# Substitutions in a minibinder against an ECF-like sigma factor

The target is the RNA polymerase sigma-70 ECF-like protein of *Rhodopirellula baltica*.

Target sequence: MEDANQHDPATLEKLPEGEFMRLFIKHEPALRAFARSILPDWQLVDDTLQEASVTMWEKLGQLHDQAGFLPWAKVIVRFKCLSAVDKLRRDRHVLSQQVLELIADEAETMDADEIVAIRSALAVCLTQFTPPHRELLLAPYAGDGRVKQIADRGSKSVNALYKLLGRLRQRLASCIRGQLEPEMS

Starting binder sequence: MTPQEREVLRAGQGFSDEDLRSARFLSATLTPVFGDPEPGESGGARRRRESRRRFFEMLLALAERVHAAR

A model of the two together, with the target as the first chain:
């Protein structure tokens, strides 16, 4: 008889904190693997799962029974992972994952995991620059004379800014290579 | 123009202006990242680097051709 399984909406509102922790620990390996399929490295996976667990605790009343824990938790984790990826895309110069995957498939070059890794490396590396330097790195592609605007606000000529830009691009390139080819022992 | 290049260009014609600027930034920034071999680079690492370089070279070519057409 399946009628007893209609998931009384209040059933899990009585779940004690210990029972949530037990369910989370039981399913944590599956949640980690799921997050890693979306995110480029384990540190970001760990950070995202930490944020997701807080949300799961806050929204535990949505869960109708324990059997639904993993599918329900994956929805929350997926949302947090996509939010983390979307933060990387708030830099307007980073293409959507879907467009890059389409181009890679047509060119027969890279798979989705490699594209995610490169986008993540770029996003991580850009955060290691000061806001003025990050603005300059993106300026040639803004389409509105942004390099000259930066020169007008500061004490450097446009020519001096392009020389600085060259150095910043070299630093960015070194950072990206380090993110993609870390030392393996 | 090869058939593969034609298909990639067709896919790029749907880019928003923002996507096109992003493609130009990414490709111009990342192509040189993958151009120089590392000293002592393994065969596997070389293949990955060369695959990444080819991708961003093609993305650059696409982005510049779409940009010039606009």
């Amino acid at each position: 008889m399946e009628d007893a399984n209609q998931h009384d909406p209040a059933t899990l509102e009585k779940l004690p904190e210990g029972e949530f922790m037990r369910l989370f620990i039981k399913h944590e390996p599956a949640l980690r693997a799921f997050a890693r399929s979306i995110l480029p490295d384990w540190q970001l996976v760990d950070d995202t799962l930490q944020e997701a667990s807080v949300t799961m605790w806050e929204k535990l009343g949505q869960l109708h029974d324990q059997a639904g824990f993993l599918p329900w938790a994956k929805v929350i984790v997926r949302f947090k992972c996509l939010s983390a990826v979307d933060k990387l895309r708030r830099d307007r110069h980073v293409l959507s994952q879907q467009v890059l995957e389409l181009i890679a498939d047509e060119a027969e070059t890279m798979d989705a995991d490699e594209i995610v890794a490169i986008r993540s490396a770029l996003a991580v590396c850009l955060t290691q620059f000061t806001p003025p330097h990050r603005e300059l790195l993106l300026a040639p592609y803004a389409g509105d004379g942004r390099v000259k605007q930066i020169a007008d606000r500061g004490s450097k000529s446009v020519n001096a800014l392009y020389k600085l830009l060259g150095r910043l691009r070299q630093r960015l390139a070194s950072c990206i290579r380090g993110q993609l080819e870390p030392e393996m022992s | 123009m090869t058939p593969q290049e034609r298909e990639v260009l067709r896919a790029g014609q749907g880019f928003s202006d923002e996507d096109l600027r992003s493609a130009r930034f990414l490709s111009a920034t990342l192509t040189p990242v993958f151009g120089d071999p590392e000293p002592g680079e393994s065969g596997g690492a070389r293949r990955r680097r060369e695959s990444r370089r080819r991708f961003f070279e093609m993305l650059l070519a696409l982005a510049e051709r779409v940009h010039a057409a606009r």

Every structure and every effect on binding described here comes from computation, not experiment.

## Trial 1: D19G and L26S

This variant's engagement with the target likely fades. In the parent sequence, both binder residues rest against target L95, and L26 also reaches target L122. Glycine and serine probably give up that packing, but the variant cannot be placed reliably, and neither substitution can be blamed alone. Both are dropped.

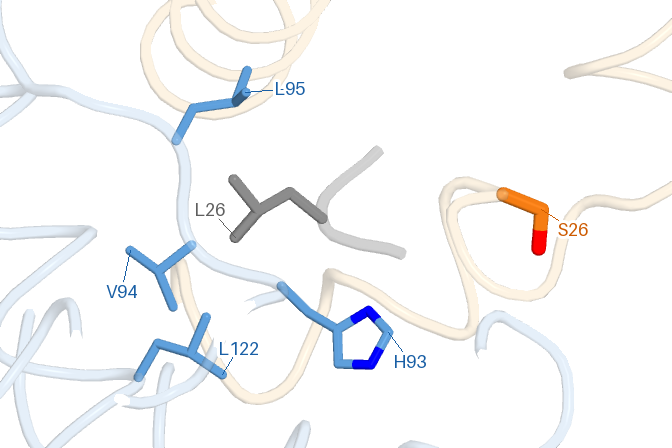
L26S overlaid on the parent pose, with the old side chain gray, the new one orange, and target H93, V94, L95 and L122 blue. The close-ups each come from a single predicted structure, whose polar contacts are dashed; some don't hold up in repeat predictions, and the text doesn't count them.

## Trial 2: E7N and P32D

Here is the prediction for this pair: binding is up. Binder E7 sits near the like-charged target E106, whereas N7 hydrogen-bonds to it. In helix 2, P32 only grazes target R177, while D32 forms a salt bridge with target R169. Either improved charge match could explain the gain, and both substitutions are kept.

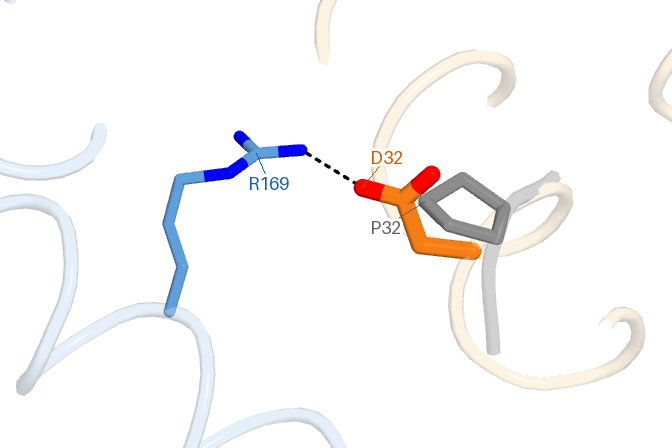
P32D beside target R169, with the old binder overlaid on the new pose.

## Trial 3: R21M

The binder bearing R21M is predicted to engage the target about as tightly as the parent sequence does. Methionine keeps arginine's packing against target Y141 and A142 and adds L138, suggesting that this helix 2 site needs no charge. The pose shifts, trading contacts elsewhere, and R21 stays.

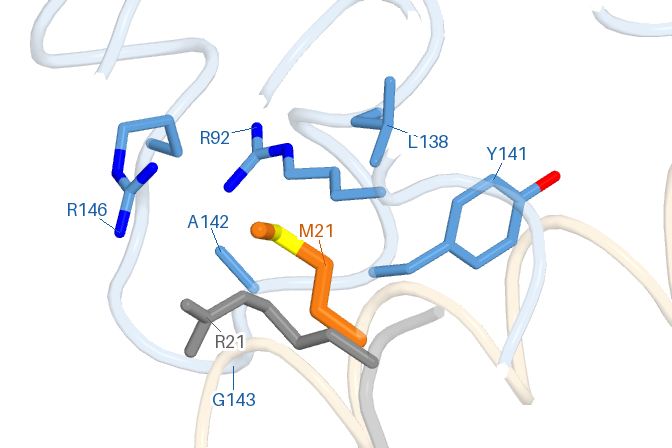
R21M near target L138, Y141 and A142.

## Trial 4: L26F and D36E

If you make these substitutions, modelled binding stays put. Phenylalanine keeps target L122 and exchanges target L100 for L95 and I118. In the binder's loop, E36 replaces a backbone hydrogen bond to target R177 with a salt bridge. Packing lost from helix 3 may offset these additions. Neither is kept.

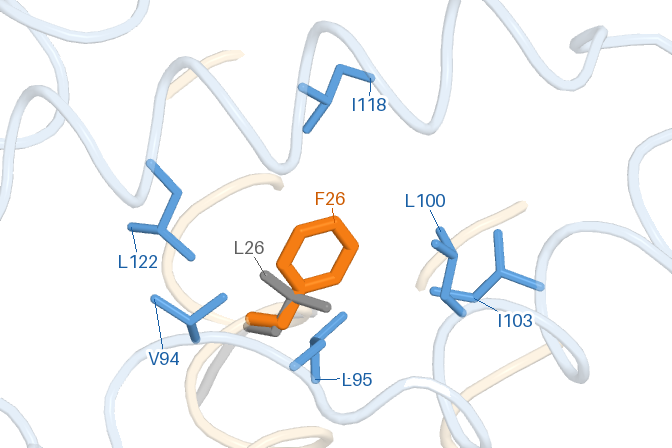
L26F among target L95, L100, I118 and L122.

## Trial 5: L26A

The computed effect of L26A is favorable for binding. Leucine packs against target L100 and L122, while alanine only brushes target V94 and L122. The contacts do not explain the gain, though a smaller side chain may let helix 2 settle more easily. A26 joins the parent sequence.

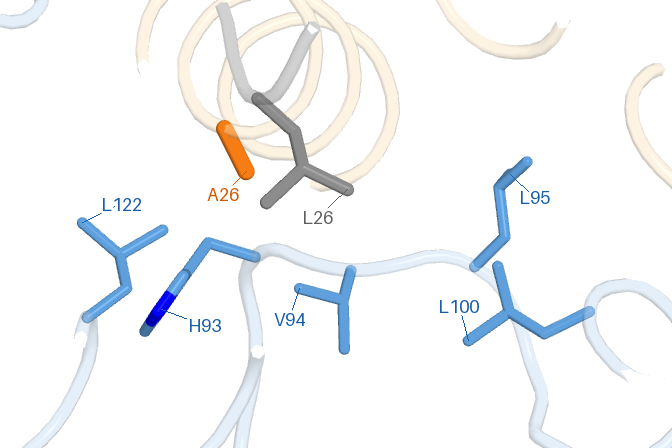
L26A near target V94, L100 and L122.

## Trial 6: A23L and F55I

Following these substitutions, the binder is expected to bind much less tightly. A23 grazes target L95, whereas L23 meets target V99. In helix 3, isoleucine loses the ring's contacts with target I103 and A104 and picks up E114 and I118 as the pose shifts. Either change of shape could be responsible, and both are dropped.

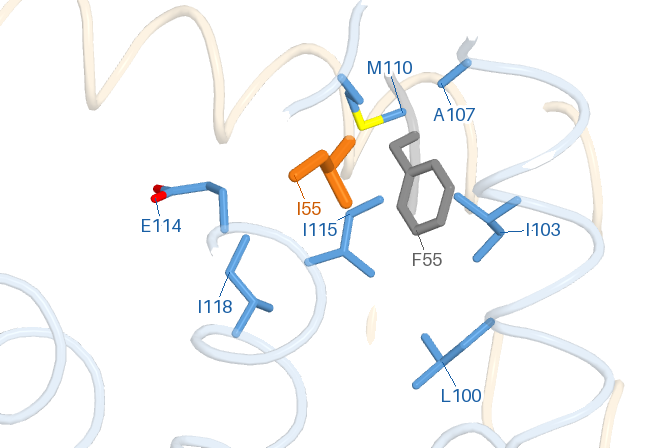
F55I among target I103, M110, E114, I115 and I118.

## Trial 7: D32P and R52E

This variant's engagement likely fades sharply, and no reliable pose emerges. Binder R52 lies against target M110 and I118 and pairs with target E114, which glutamate could repel. Proline meanwhile removes a negative charge near target R177. The two effects cannot be separated here, and the parent sequence stands.

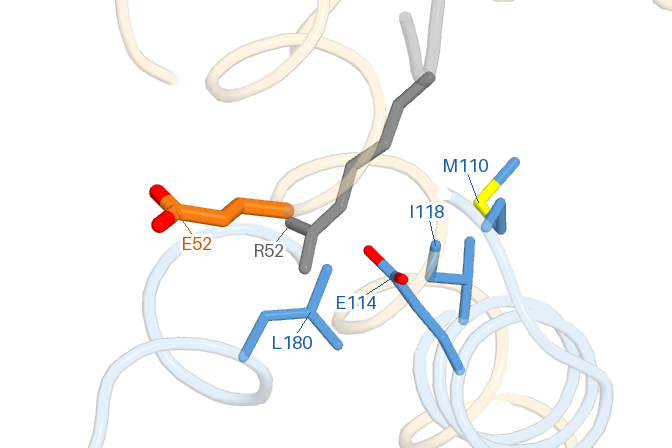
R52E overlaid on the parent pose, near target M110, E114 and I118.

## Trial 8: A23M and L30M

The prediction for this pair is that binding is flat. M23 turns a glancing contact with target L95 into packing, and M30 touches the same target residues as leucine, I118 and I176. Binder D32 regains its salt bridge to target R169, but some packing is lost elsewhere. Neither substitution is kept.

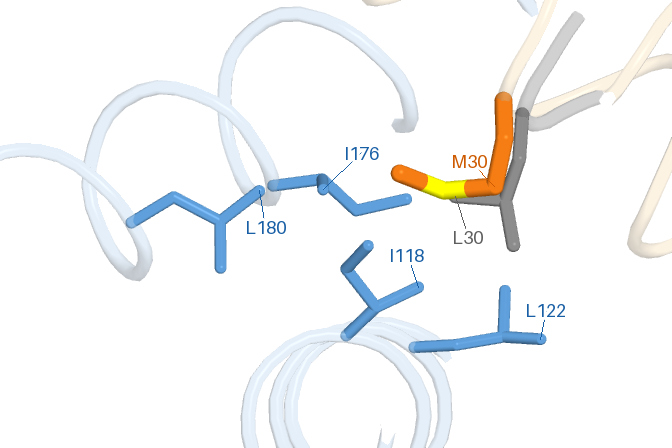
L30M among target I118, L122, I176 and L180.

## Trial 9: F34I and F55Y

The binder bearing this pair is predicted to engage far less tightly than the parent sequence. Binder F34 covers target I118 and L180, and F55 covers target I103, A104, M110 and I115. Isoleucine's shorter reach or tyrosine's hydroxyl may suit these nonpolar patches poorly, but there is no dependable pose to check. Both phenylalanines stay.

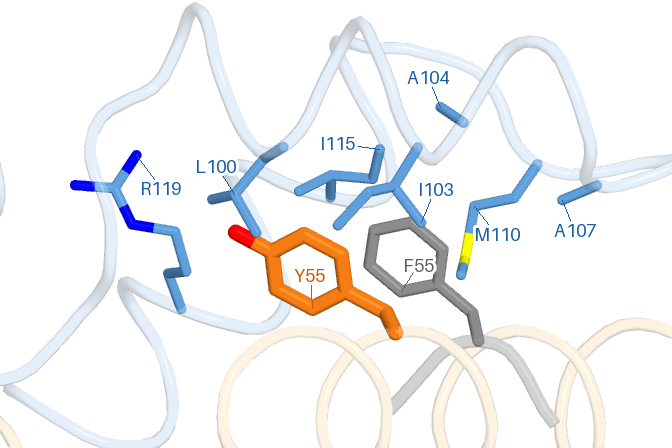
F55Y overlaid on the parent pose, near target I103, A104, M110 and I115.

## Trial 10: G12L and L30M

If you make these substitutions, predicted binding goes up greatly. G12 in helix 1 has no stable contact, but leucine reaches target L102, which binder V8 and F15 also meet as the pose shifts. M30 retains target I118 and I176. The new hydrophobic cluster is a plausible cause, although G12L is never tested alone. Both are carried forward.

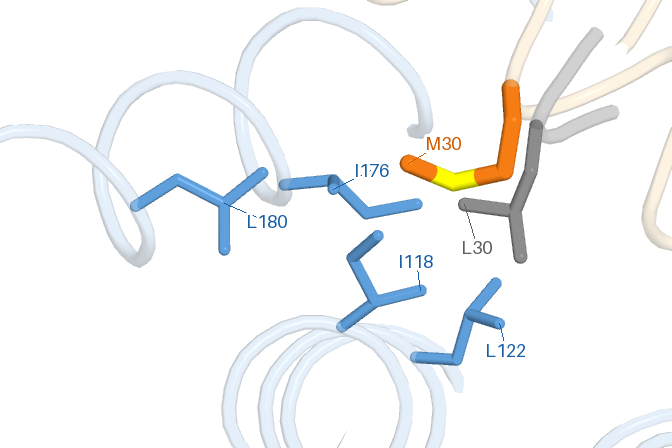
L30M beside target I118, L122, I176 and L180.

## Trial 11: A26D

The computed effect of A26D is strongly unfavorable for binding. Alanine now makes no lasting contact, yet larger residues here have touched target L95 and L122. Aspartate probably pays for bringing a charge into these nonpolar surroundings, though its pose is uncertain. A26 stays.

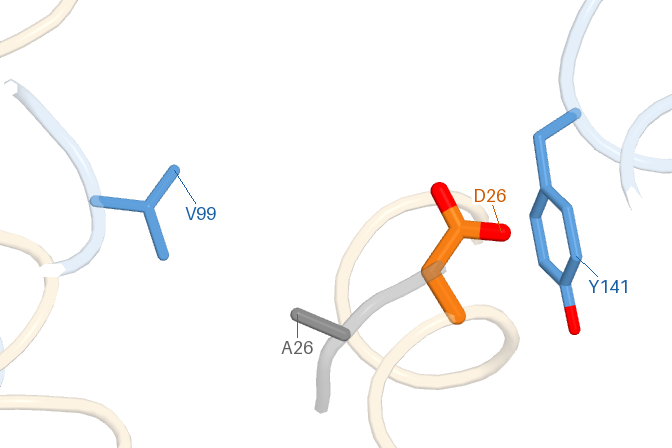
A26D overlaid on the parent pose, with target V99 and Y141.

## Trial 12: R52K and L59A

Following these substitutions, the binder is expected to hold the target much less tightly. Lysine keeps target M110 but loses the salt bridge to target E114. Position 59 touches target I103 only lightly as either residue, so leucine may matter by supporting the binder's own helices. The pose shifts and binder L12 leaves target L102. Both substitutions are dropped.

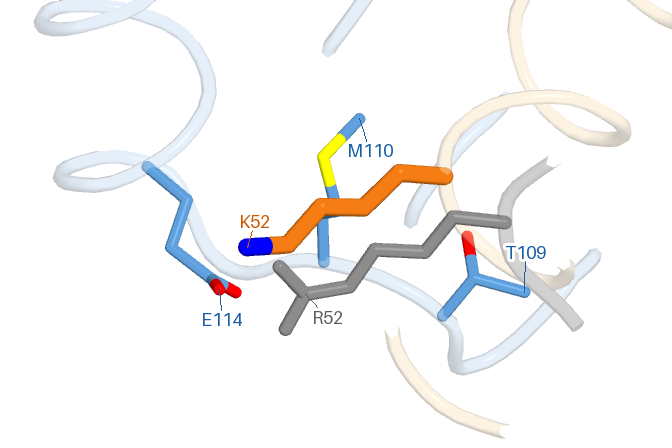
R52K near target T109, M110 and E114.

## Trial 13: S22Q

The S22Q variant's engagement likely remains steady. Serine hydrogen-bonds to the target backbone at V94 and S96. Glutamine keeps the S96 bond and trades the other for packing against target H93 and L95, apparently an even exchange. S22 stays.

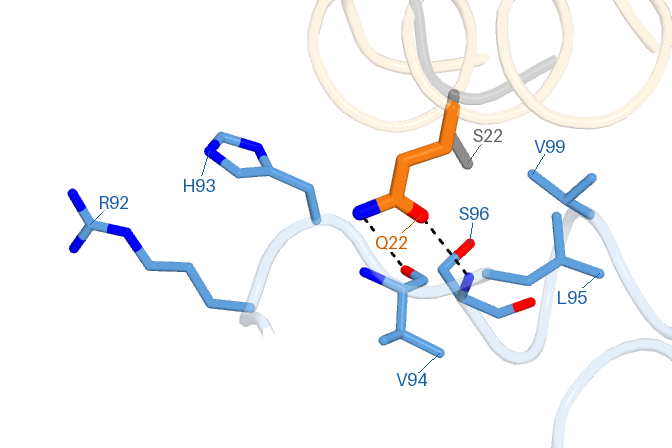
S22Q beside target H93, V94, L95 and S96.

## Trial 14: R24M and R52E

Here the prediction is flat binding. M24 lies against target Y141 as arginine does. E52 keeps target M110 but faces the like charge of target E114, which now pairs with binder R48. That substitute bridge may compensate, so R52E is not always as costly as trial 7 might suggest. Neither substitution is kept.

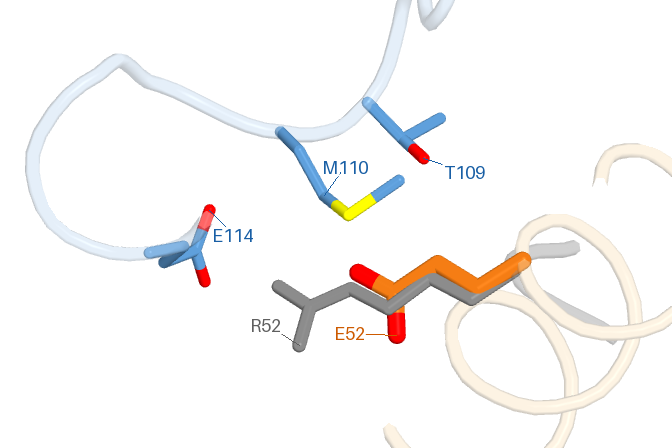
R52E near target T109, M110 and E114.

## Trial 15: E18V and F56L

The binder bearing this pair is predicted to engage far less tightly than the parent sequence, and it cannot be placed with confidence. Binder E18 has no stable contact, whereas F56 presses against target I103 and M110. Losing the ring is the more obvious suspect, but valine could also destabilize helix 2. Both are dropped.

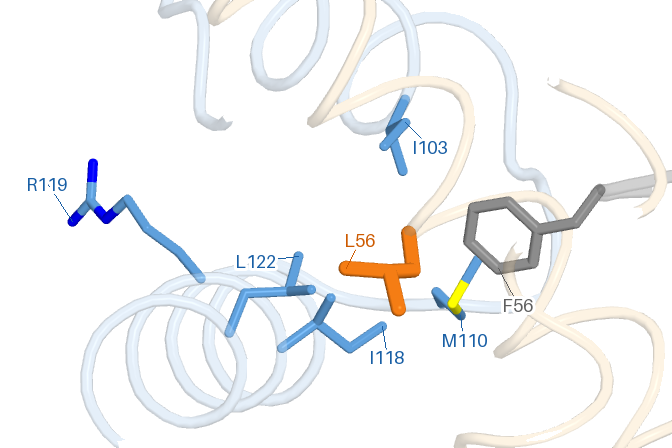
F56L overlaid on the parent pose, near target I103, M110 and I118.

## Trial 16: A28Q

If you make A28Q, modelled binding stays put. Alanine and glutamine alike only skim target Y141 and R169, suggesting a site at the rim where extra length gains little. A28 stays.

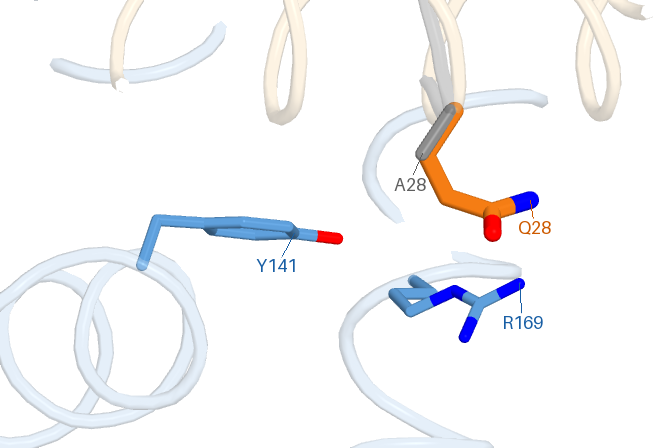
A28Q near target Y141 and R169.

## Trial 17: A26T

The computed effect of A26T is neutral for binding. Where alanine has no steady partner, threonine hydrogen-bonds to the backbone of target V94 and touches target L95, while binder A23 loses target V99. This small, uncharged residue seems to fit without net benefit, and it is not kept.

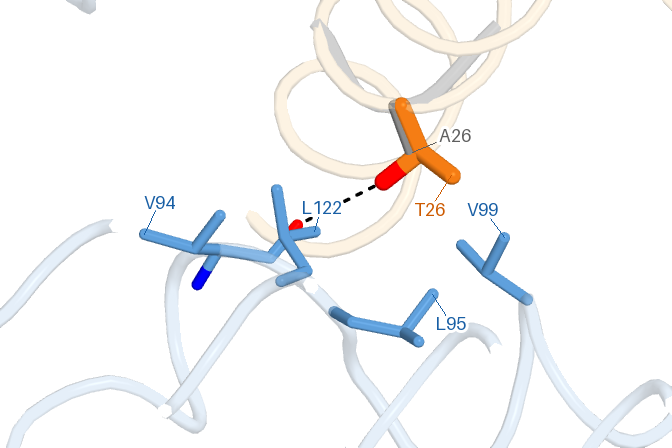
A26T among target V94, L95, V99 and L122.

## The final design

The best design comes from trial 10. It carries E7N, G12L, L26A, L30M and P32D, has a confidently modelled interface, and is predicted to bind far better than the start.

Final sequence: MTPQERNVLRALQGFSDEDLRSARFASATMTDVFGDPEPGESGGARRRRESRRRFFEMLLALAERVHAAR

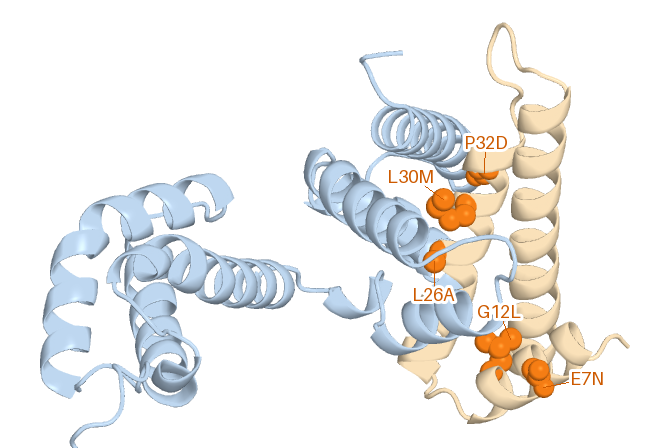
The final complex, with the target pale blue, the binder pale orange, and side chains that differ from the start as orange spheres.

## What this target wants from a binder

The predictions favor hydrophobic contact from all three binder helices. V8, A11 and L12, with the loop residue F15, gather around target L102. Binder F25 meets target L138, Y141 and L172, while M30 and V33 cover target I176. In helix 3, F55 and F56 lie against target I103. Phenylalanine is best retained at 34, 55 and 56, and leucine at 59, although the evidence comes only from paired substitutions.

Around this core, the predictions favor complementary polar groups: a neutral residue at binder 7 beside target E106, an acid at 32 near target R169, hydrogen bonding from 22 to the target backbone, and an arginine within reach of target E114. Binder positions 21, 24 and 28 tolerate the replacements tried. Position 26 is best served by alanine or threonine, and a negative charge there should be avoided.